Reshaping an antibody against a phage major capsid protein

The starting design is an antibody Fv whose heavy and light variable domains sit over a short loop, and the helices flanking it, in a phage major capsid protein from a Verrucomicrobiota bacterium. The structures and binding outcomes described here are all computed predictions, not measurements.

Target sequence: MANIDFTGIERQMEDLAKTLFKDFVDQAREDGLQFLKDSKQTFLERTGQFERHEISETNYKNGLLNLAALAKMERLKREGLAQVSVDKFTNGVINILIDAGLKAIA

Starting design: VH: QVQLVQSGAEVAKPGTSVKLSCKASGYTFTNAFMQWVKQRPGQGLEWIGTINPVKGYTGYAQKFQGKATLTADKSSKTVYMHLSSLASEDSAVYYCARPKGKFLHGFAYWGQGTSVTVSS VL: DIVMTQSHLSMSTSLGDPVSITCKASQDIGDDVAWYQQKPGQSPRRLIYSASTRDIGVPDRFTGSGAGTDFTFTISSVQAEDLAVYYCQQYDTQPYTFGGGTKLEIK

The predicted pose of the binder on its target:
Amino acid sequence: MANIDFTGIERQMEDLAKTLFKDFVDQAREDGLQFLKDSKQTFLERTGQFERHEISETNYKNGLLNLAALAKMERLKREGLAQVSVDKFTNGVINILIDAGLKAIA
Amino acid sequence: QVQLVQSGAEVAKPGTSVKLSCKASGYTFTNAFMQWVKQRPGQGLEWIGTINPVKGYTGYAQKFQGKATLTADKSSKTVYMHLSSLASEDSAVYYCARPKGKFLHGFAYWGQGTSVTVSS
Amino acid sequence: DIVMTQSHLSMSTSLGDPVSITCKASQDIGDDVAWYQQKPGQSPRRLIYSASTRDIGVPDRFTGSGAGTDFTFTISSVQAEDLAVYYCQQYDTQPYTFGGGTKLEIK
Repeated sequence: MANIDFTGIERQMEDLAKTLFKDFVDQAREDGLQFLKDSKQTFLERTGQFERHEISETNYKNGLLNLAALAKMERLKREGLAQVSVDKFTNGVINILIDAGLKAIA
Repeated sequence: QVQLVQSGAEVAKPGTSVKLSCKASGYTFTNAFMQWVKQRPGQGLEWIGTINPVKGYTGYAQKFQGKATLTADKSSKTVYMHLSSLASEDSAVYYCARPKGKFLHGFAYWGQGTSVTVSS
Repeated sequence: DIVMTQSHLSMSTSLGDPVSITCKASQDIGDDVAWYQQKPGQSPRRLIYSASTRDIGVPDRFTGSGAGTDFTFTISSVQAEDLAVYYCQQYDTQPYTFGGGTKLEIK
């Protein structure tokens, strides 16, 4: 199994939250941590499959994009933020995961 | 220049086994998977399985589990396929093949093929 | 297992004419398709990968298209040296399955 730096992933997610949400950074951070927790098992399973060439890079990336379905983002939604802003954060966190998986296998 | 060079033709009796080899030369060996493909006379291509000689990962098509066993010697850049309990349906040309880079985009490099003939 | 179906076992064409060979996947495989040419007595040669990307040194007359489940390989102007069997292959998910092959014959 590739060595995944989850501490680094969390830091990158927190930096993204700061970049996207001036007044709602704490809400974004907590929603992002919950999303990472909910995604971790699937992310590790897919990354292992990719490392073993059981699935292609394209399959891996597309499969990880489907993690968006696990994103609750309840705190950000309660603040009434536009859905496009919540989606931008969700997709940004998924891209952090994809980049981490590709880097770990390199 | 990447080359995959396979061992010579085999003639074997039913019930015996053979071990085929595939040696890589040129720059091809970093984190690469080697594939094995079967082609019976006048028939299509069948994927047998894959091996990563650096990491030790293997994968097999279900039809070939128990029939084919893949091993590797990473210091010599050679992979091997052992075929057991040979029968007439195992008579075929066997190719090794691999992708060009780290990621799978089909098989860019192919060996010349090894003919296996199982005859009574 | 993902089944790759080439509906034509053989096709006959004239020199200079276009020909298209089709391949259907039993499930959505994105663009994870390669096309191979195998001339008599030779190893397969990859011509196309990622459904539409030509390998280095592959002439422009060879093209590929499609995504999802329906894929097409086209030779825009058939040459004598194109006499071969053409195979599609999916590499989306193991086992990496091939189509049954389509033999191109030149009239």

Antibody residues carry the prefix H: or L: and are numbered sequentially along each chain; residues without a prefix are the target's. On the heavy side, H:Lys55 forms a salt bridge with Glu51, H:Tyr57 hydrogen bonds to it, and H:Phe33 lies against Arg52 and His53. The light chain hydrogen bonds along the loop from His53 to Ser56, and to Asn59 in the next helix. Each mutant is made from, and compared with, the best design so far, called the working design.

The first mutant pairs H:p.Phe33Trp with L:p.Asp92Glu. H:Phe33 rests on Arg52 and His53, while L:Asp92 hydrogen bonds to Ser56 and Asn59. Predicted binding deteriorates sharply, and the complex cannot be placed with confidence. Both side chains grow, so crowding is plausible, but neither can be blamed alone.

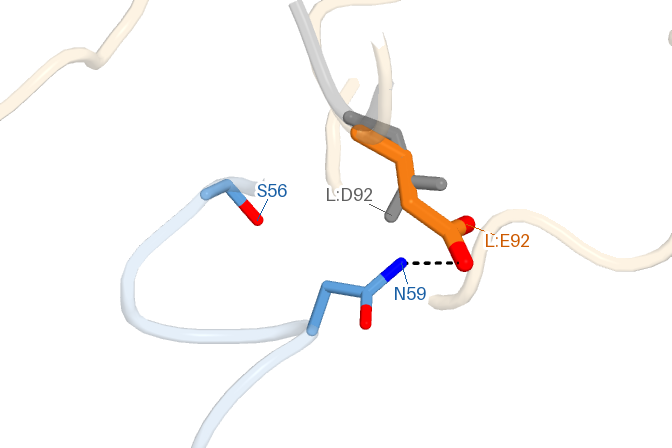
L:p.Asp92Glu beside Ser56 and Asn59, with the old side chain gray, the new one orange and target residues blue. These views use one predicted model apiece and draw its polar contacts as dashes; the text follows the consensus of the predictions, so the two can differ.

Next, H:p.Phe33Tyr adds a hydroxyl to that same ring, and L:p.Gln94Asn shortens a residue that hydrogen bonds to the backbone of His53 and Glu54. The binder is expected to show a large loss in affinity. Again no reliable pose emerges. The hydroxyl may not fit, or the shorter amide may not reach.

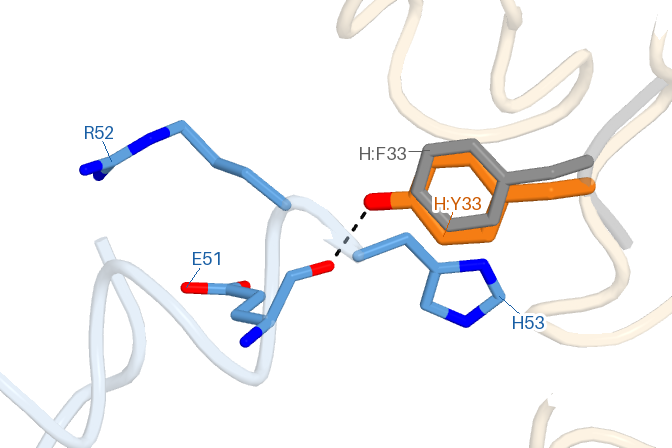
H:p.Phe33Tyr with Glu51, Arg52 and His53.

L:p.Tyr96Met replaces a tyrosine that hydrogen bonds to the His53 backbone. The binder is predicted to attach more firmly, and this becomes the working design. Methionine only grazes His53 and Glu54, but L:Gln94 now settles against His53. Perhaps the hydroxyl cost more in fit than its bond repaid.

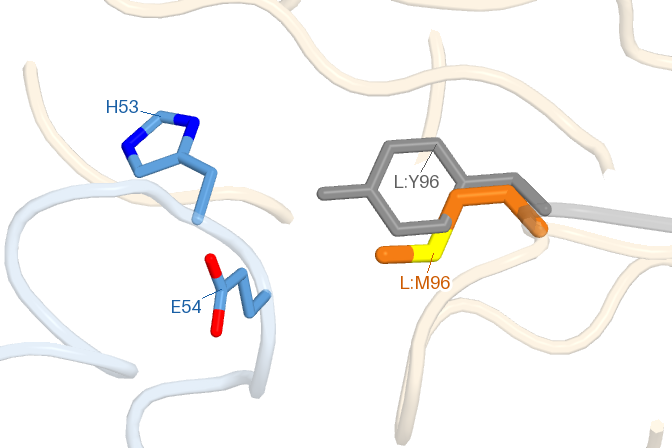
L:p.Tyr96Met near His53 and Glu54.

L:p.Gly30Phe puts a ring in CDR-L1 where glycine had no lasting contact. The modelled complex appears more stable, and the mutation is kept. The ring lies across Thr58, Asn59 and Asn62. Covering this helix face probably outweighs the loss of the backbone bond from L:Asp92 to Asn59.

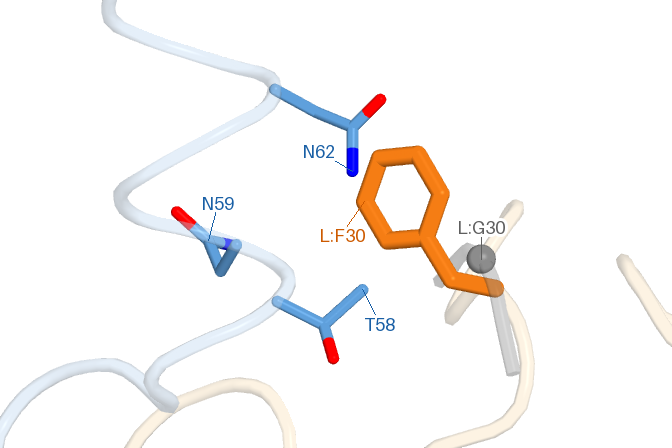
L:p.Gly30Phe with Thr58, Asn59 and Asn62.

L:p.Gln94Arg alters the glutamine that touches His53 and Glu54 and bonds to their backbone. Predicted binding remains comparable, so glutamine stays. Arginine keeps the Glu54 contacts and bonds to the backbone of Arg52 instead of His53, apparently an even trade between long hydrogen bond donors.

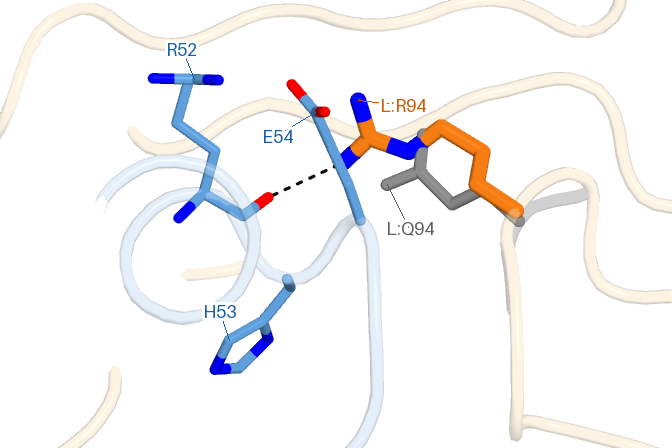
L:p.Gln94Arg with Arg52, His53 and Glu54.

L:p.Gln94Glu turns the same amide into a carboxylate. A loss in affinity is predicted. The Glu54 contacts survive, but those with His53 disappear. Unlike glutamine or arginine, charged glutamate cannot donate a hydrogen bond to a backbone carbonyl, and it may also be repelled by Glu54.

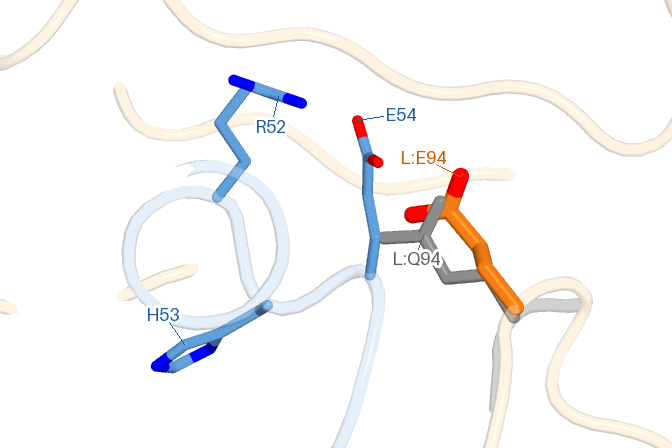
L:p.Gln94Glu with Arg52, His53 and Glu54.

H:p.Leu104Glu changes a CDR-H3 leucine that only brushes His53. The binder is expected to attach with equal firmness, and leucine stays. Glutamate finds no steady partner, which suggests that neither side chain contributes much.

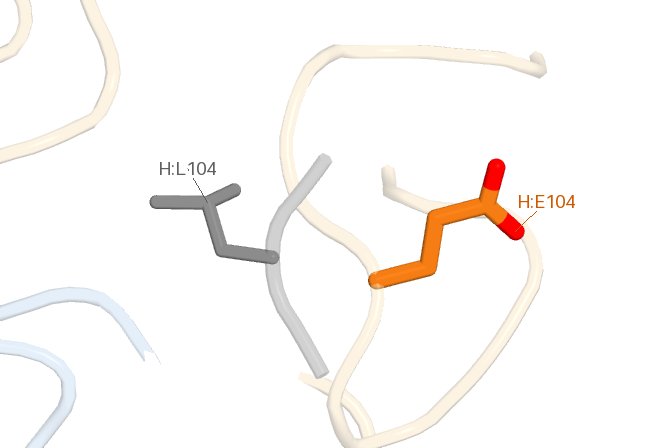
H:p.Leu104Glu, with the old binder overlaid on the new pose and no target residue near enough to draw.

L:p.Asp32Glu lengthens the acid that hydrogen bonds to Ser56. The modelled complex appears far less stable. Glutamate touches and bonds to both Ser56 and Thr58, while L:Phe30 loses contact with Asn59. The added contacts do not explain the result, though the longer chain may disturb a close fit.

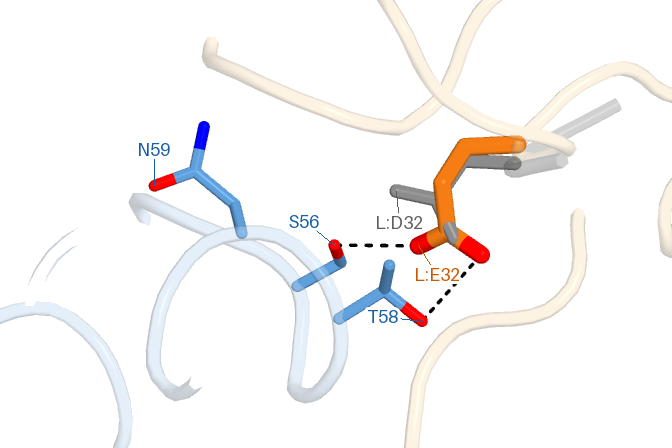
L:p.Asp32Glu with Ser56, Thr58 and Asn59.

H:p.Pro99Glu changes a proline with no steady contact, and comes with L:p.Asp92Asn, at the aspartate bonded to Ser56 and Asn59. Predicted binding improves, and both are carried forward. H:Glu99 has no steady contact either, while L:Asn92 keeps the old bonds and restores the backbone bond to Asn59. H:Lys102 loses its backbone bond to His53, and L:Phe30 its contact with Asn59. A neutral amide may suit Asn59 better, but the credit cannot be divided.

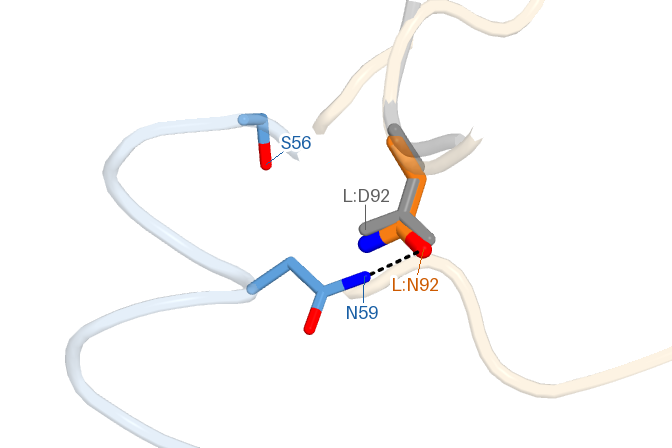
L:p.Asp92Asn with Ser56 and Asn59.

H:p.Phe33His puts a smaller, polar ring in place of the one lying on Arg52 and His53. The binder is expected to lose affinity. Histidine touches and hydrogen bonds to His53 but leaves Arg52. In CDR-H3, H:Lys102 regains its bond to His53, while contacts with Ala106 and Glu57 lapse. A nonpolar face against Arg52 seems worth more than the new bonds.

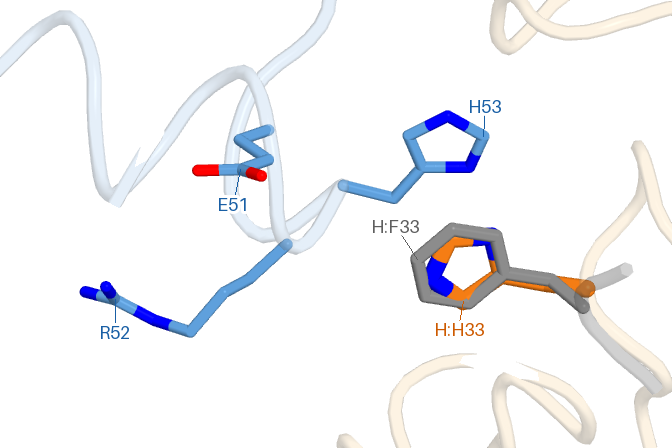
H:p.Phe33His with Glu51, Arg52 and His53.

The next mutant combines H:p.Asn31Gln, L:p.Asp32Gln, L:p.Asn92Thr and L:p.Gln94Tyr. H:Asn31 scarcely meets His53, but L:Asp32 bonds to Ser56 and Thr58, L:Asn92 to Ser56 and Asn59, and L:Gln94 to the loop backbone. The binder is predicted to attach far less firmly, with no dependable pose. Disturbing so much of the light chain's polar network is a likely cause.

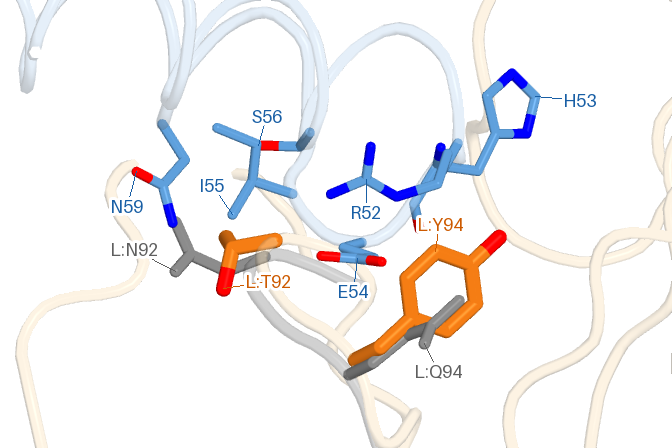
L:p.Gln94Tyr and L:p.Asn92Thr overlaid on the earlier design's pose, beside Arg52 through Ser56 and Asn59.

Another mutant carries H:p.Tyr57Arg, L:p.Phe30Gly, L:p.Tyr91His and L:p.Asn92Phe. Beforehand, H:Tyr57 engages Glu51 and Arg52, L:Phe30 covers Thr58 and Asn62, L:Tyr91 grazes Ser56, and L:Asn92 bonds to Ser56 and Asn59. The modelled complex appears less stable. H:Arg57 touches only Arg52, L:Gly30 loses the helix, and L:His91 remains marginal. L:Phe92 keeps backbone bonds and leans on Thr58 and Asn59, but the side-chain bonds from L:Asn92 and L:Thr93 to Asn59 vanish. New contacts from H:Leu104 to His53 and Ile55 apparently cannot offset the combined losses.

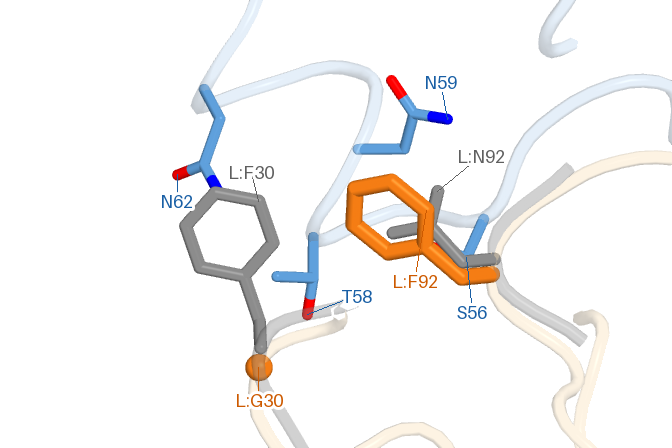
L:p.Asn92Phe and L:p.Phe30Gly with Ser56, Thr58, Asn59 and Asn62.

L:p.Thr93Val swaps a methyl for the hydroxyl of a threonine bonded to Asn59. Predicted binding remains comparable, and threonine is retained. Valine rests against Ile55 instead, so a hydrophobic contact seems able to stand in for the hydrogen bond.

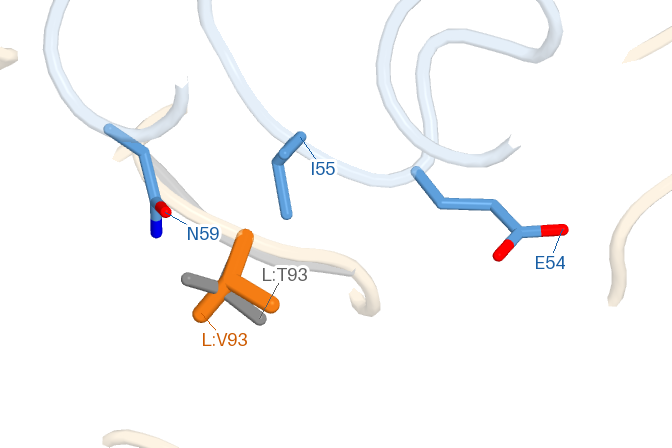
L:p.Thr93Val with Glu54, Ile55 and Asn59.

H:p.Leu104Pro, H:p.His105Ser, L:p.Asp31Glu and L:p.Met96Phe arrive together. H:Leu104 skims His53, H:His105 has no steady contact, L:Asp31 skims Thr58, and L:Met96 lightly touches His53 and Glu54. A gain in affinity is predicted, and all four enter the working design. H:Pro104 nestles against His53 and Ser56, and L:Phe96 against His53, while H:Ser105 and L:Glu31 make no lasting contact. H:Glu99 and the backbone of H:Lys102 now hydrogen bond to His53, although contacts with Ala106 and Glu57 fade. Closer enclosure of His53 is the likely benefit, with no single mutation isolated as its source.

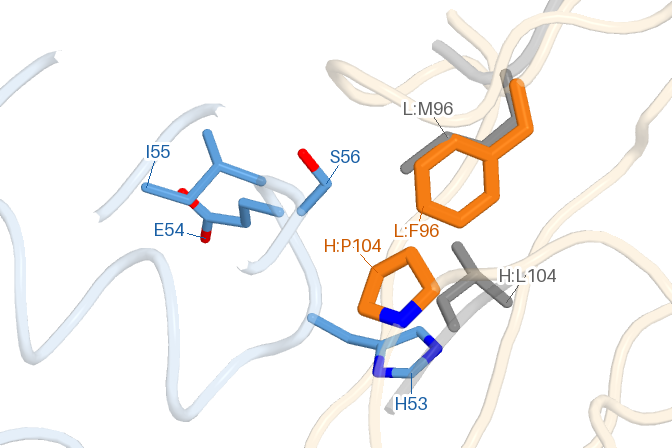
H:p.Leu104Pro and L:p.Met96Phe with His53, Glu54, Ile55 and Ser56.

The following mutant has H:p.Glu99Val, H:p.Phe103Ile, H:p.Pro104Gly and L:p.Asp32Asn. H:Glu99 bonds to His53, H:Phe103 lies on Phe50 and Ile105, H:Pro104 meets His53 and Ser56, and L:Asp32 bonds to Ser56. The binder is expected to attach much less firmly. Valine and glycine hardly reach His53, isoleucine keeps only Phe50, and L:Asn32 still bonds to Ser56. H:Lys102 loses its bond to His53 and L:Asn92 its side-chain bond to Asn59. New light-chain bonds to Ser56 and Thr58 probably cannot compensate for uncovering His53.

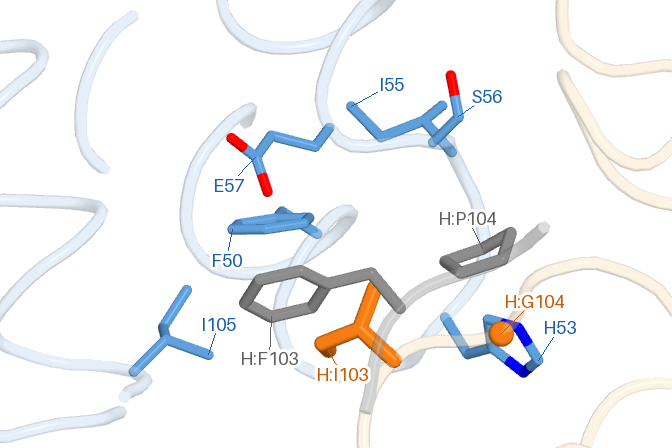
H:p.Phe103Ile and H:p.Pro104Gly with Phe50, His53, Ser56 and Ile105.

H:p.Gln35Arg replaces a glutamine at the fringe of His53. The modelled complex appears less stable. Arginine is just as peripheral, yet H:Tyr57 lets go of Glu51 and H:Glu99 loses its bond to His53. The bulky cation may displace its neighbours or compete for H:Glu99.

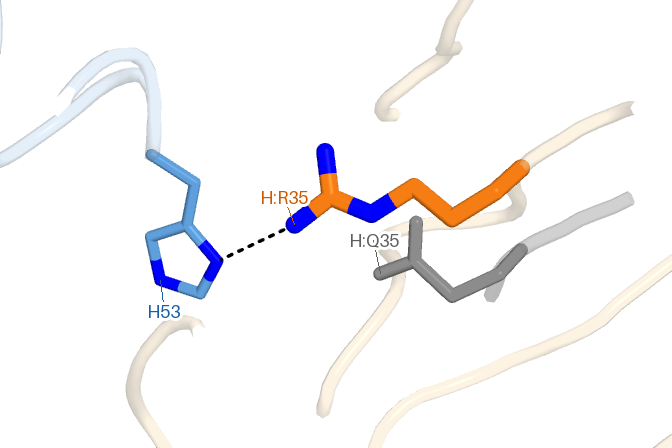
H:p.Gln35Arg near His53.

L:p.Asp32Tyr puts an aromatic ring in place of the acid bonded to Ser56. Predicted binding deteriorates greatly. Tyrosine touches Ser56 and bonds to Thr58, and nearby light-chain residues gain contacts, but H:Glu99, H:Phe103 and H:Pro104 lose their close fit with His53, Ile105 and Ser56, respectively. As with glutamate here, a larger side chain may shift the target out of its seat.

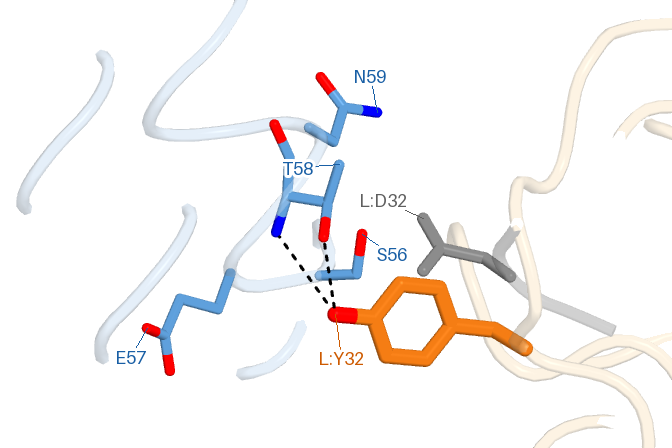
L:p.Asp32Tyr with Ser56, Glu57, Thr58 and Asn59.

The best design overall is therefore the one reached with the set containing H:p.Leu104Pro. Relative to the start it carries H:p.Pro99Glu, H:p.Leu104Pro, H:p.His105Ser, L:p.Gly30Phe, L:p.Asp31Glu, L:p.Asp92Asn and L:p.Tyr96Phe. It is predicted to bind far better, with a confidently modelled interface.

Final design: VH: QVQLVQSGAEVAKPGTSVKLSCKASGYTFTNAFMQWVKQRPGQGLEWIGTINPVKGYTGYAQKFQGKATLTADKSSKTVYMHLSSLASEDSAVYYCAREKGKFPSGFAYWGQGTSVTVSS VL: DIVMTQSHLSMSTSLGDPVSITCKASQDIFEDVAWYQQKPGQSPRRLIYSASTRDIGVPDRFTGSGAGTDFTFTISSVQAEDLAVYYCQQYNTQPFTFGGGTKLEIK

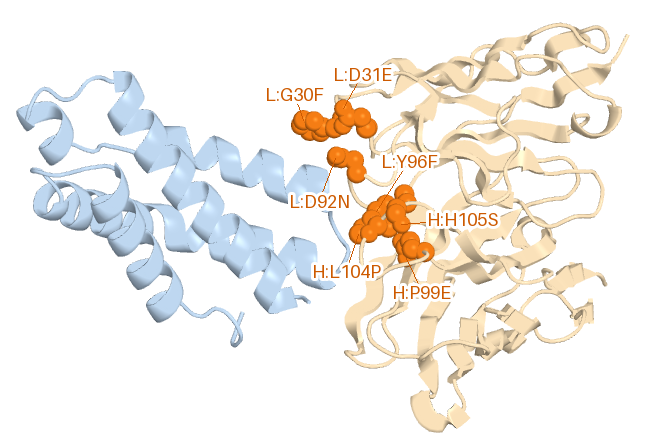
The whole final complex, with the target pale blue, the binder pale orange and side chains that differ from the start as orange spheres.

For this target, the predictions favor enclosing His53 with nonpolar rings, from H:Phe33, H:Pro104 and L:Phe96, and with hydrogen bonds from H:Glu99 and the H:Lys102 backbone, though several of these were only tested in combination. Glu51 is held by H:Lys55 and H:Tyr57, and the helical surfaces suit aromatics: H:Phe103 on Phe50 and Ile105, and L:Phe30 on Thr58 and Asn62. The loop backbone prefers a long donor at L:94, either glutamine or arginine, while Ser56 and Asn59 are well served by the short L:Asp32 and L:Asn92. Either threonine or valine will do at L:93.

The predictions argue against larger side chains at L:32, an acid at L:94, histidine at H:33 and arginine at H:35. Larger rings at H:33 are suspect, but were never tested alone. An extra hydrogen bond seems worth having only when the surrounding fit survives.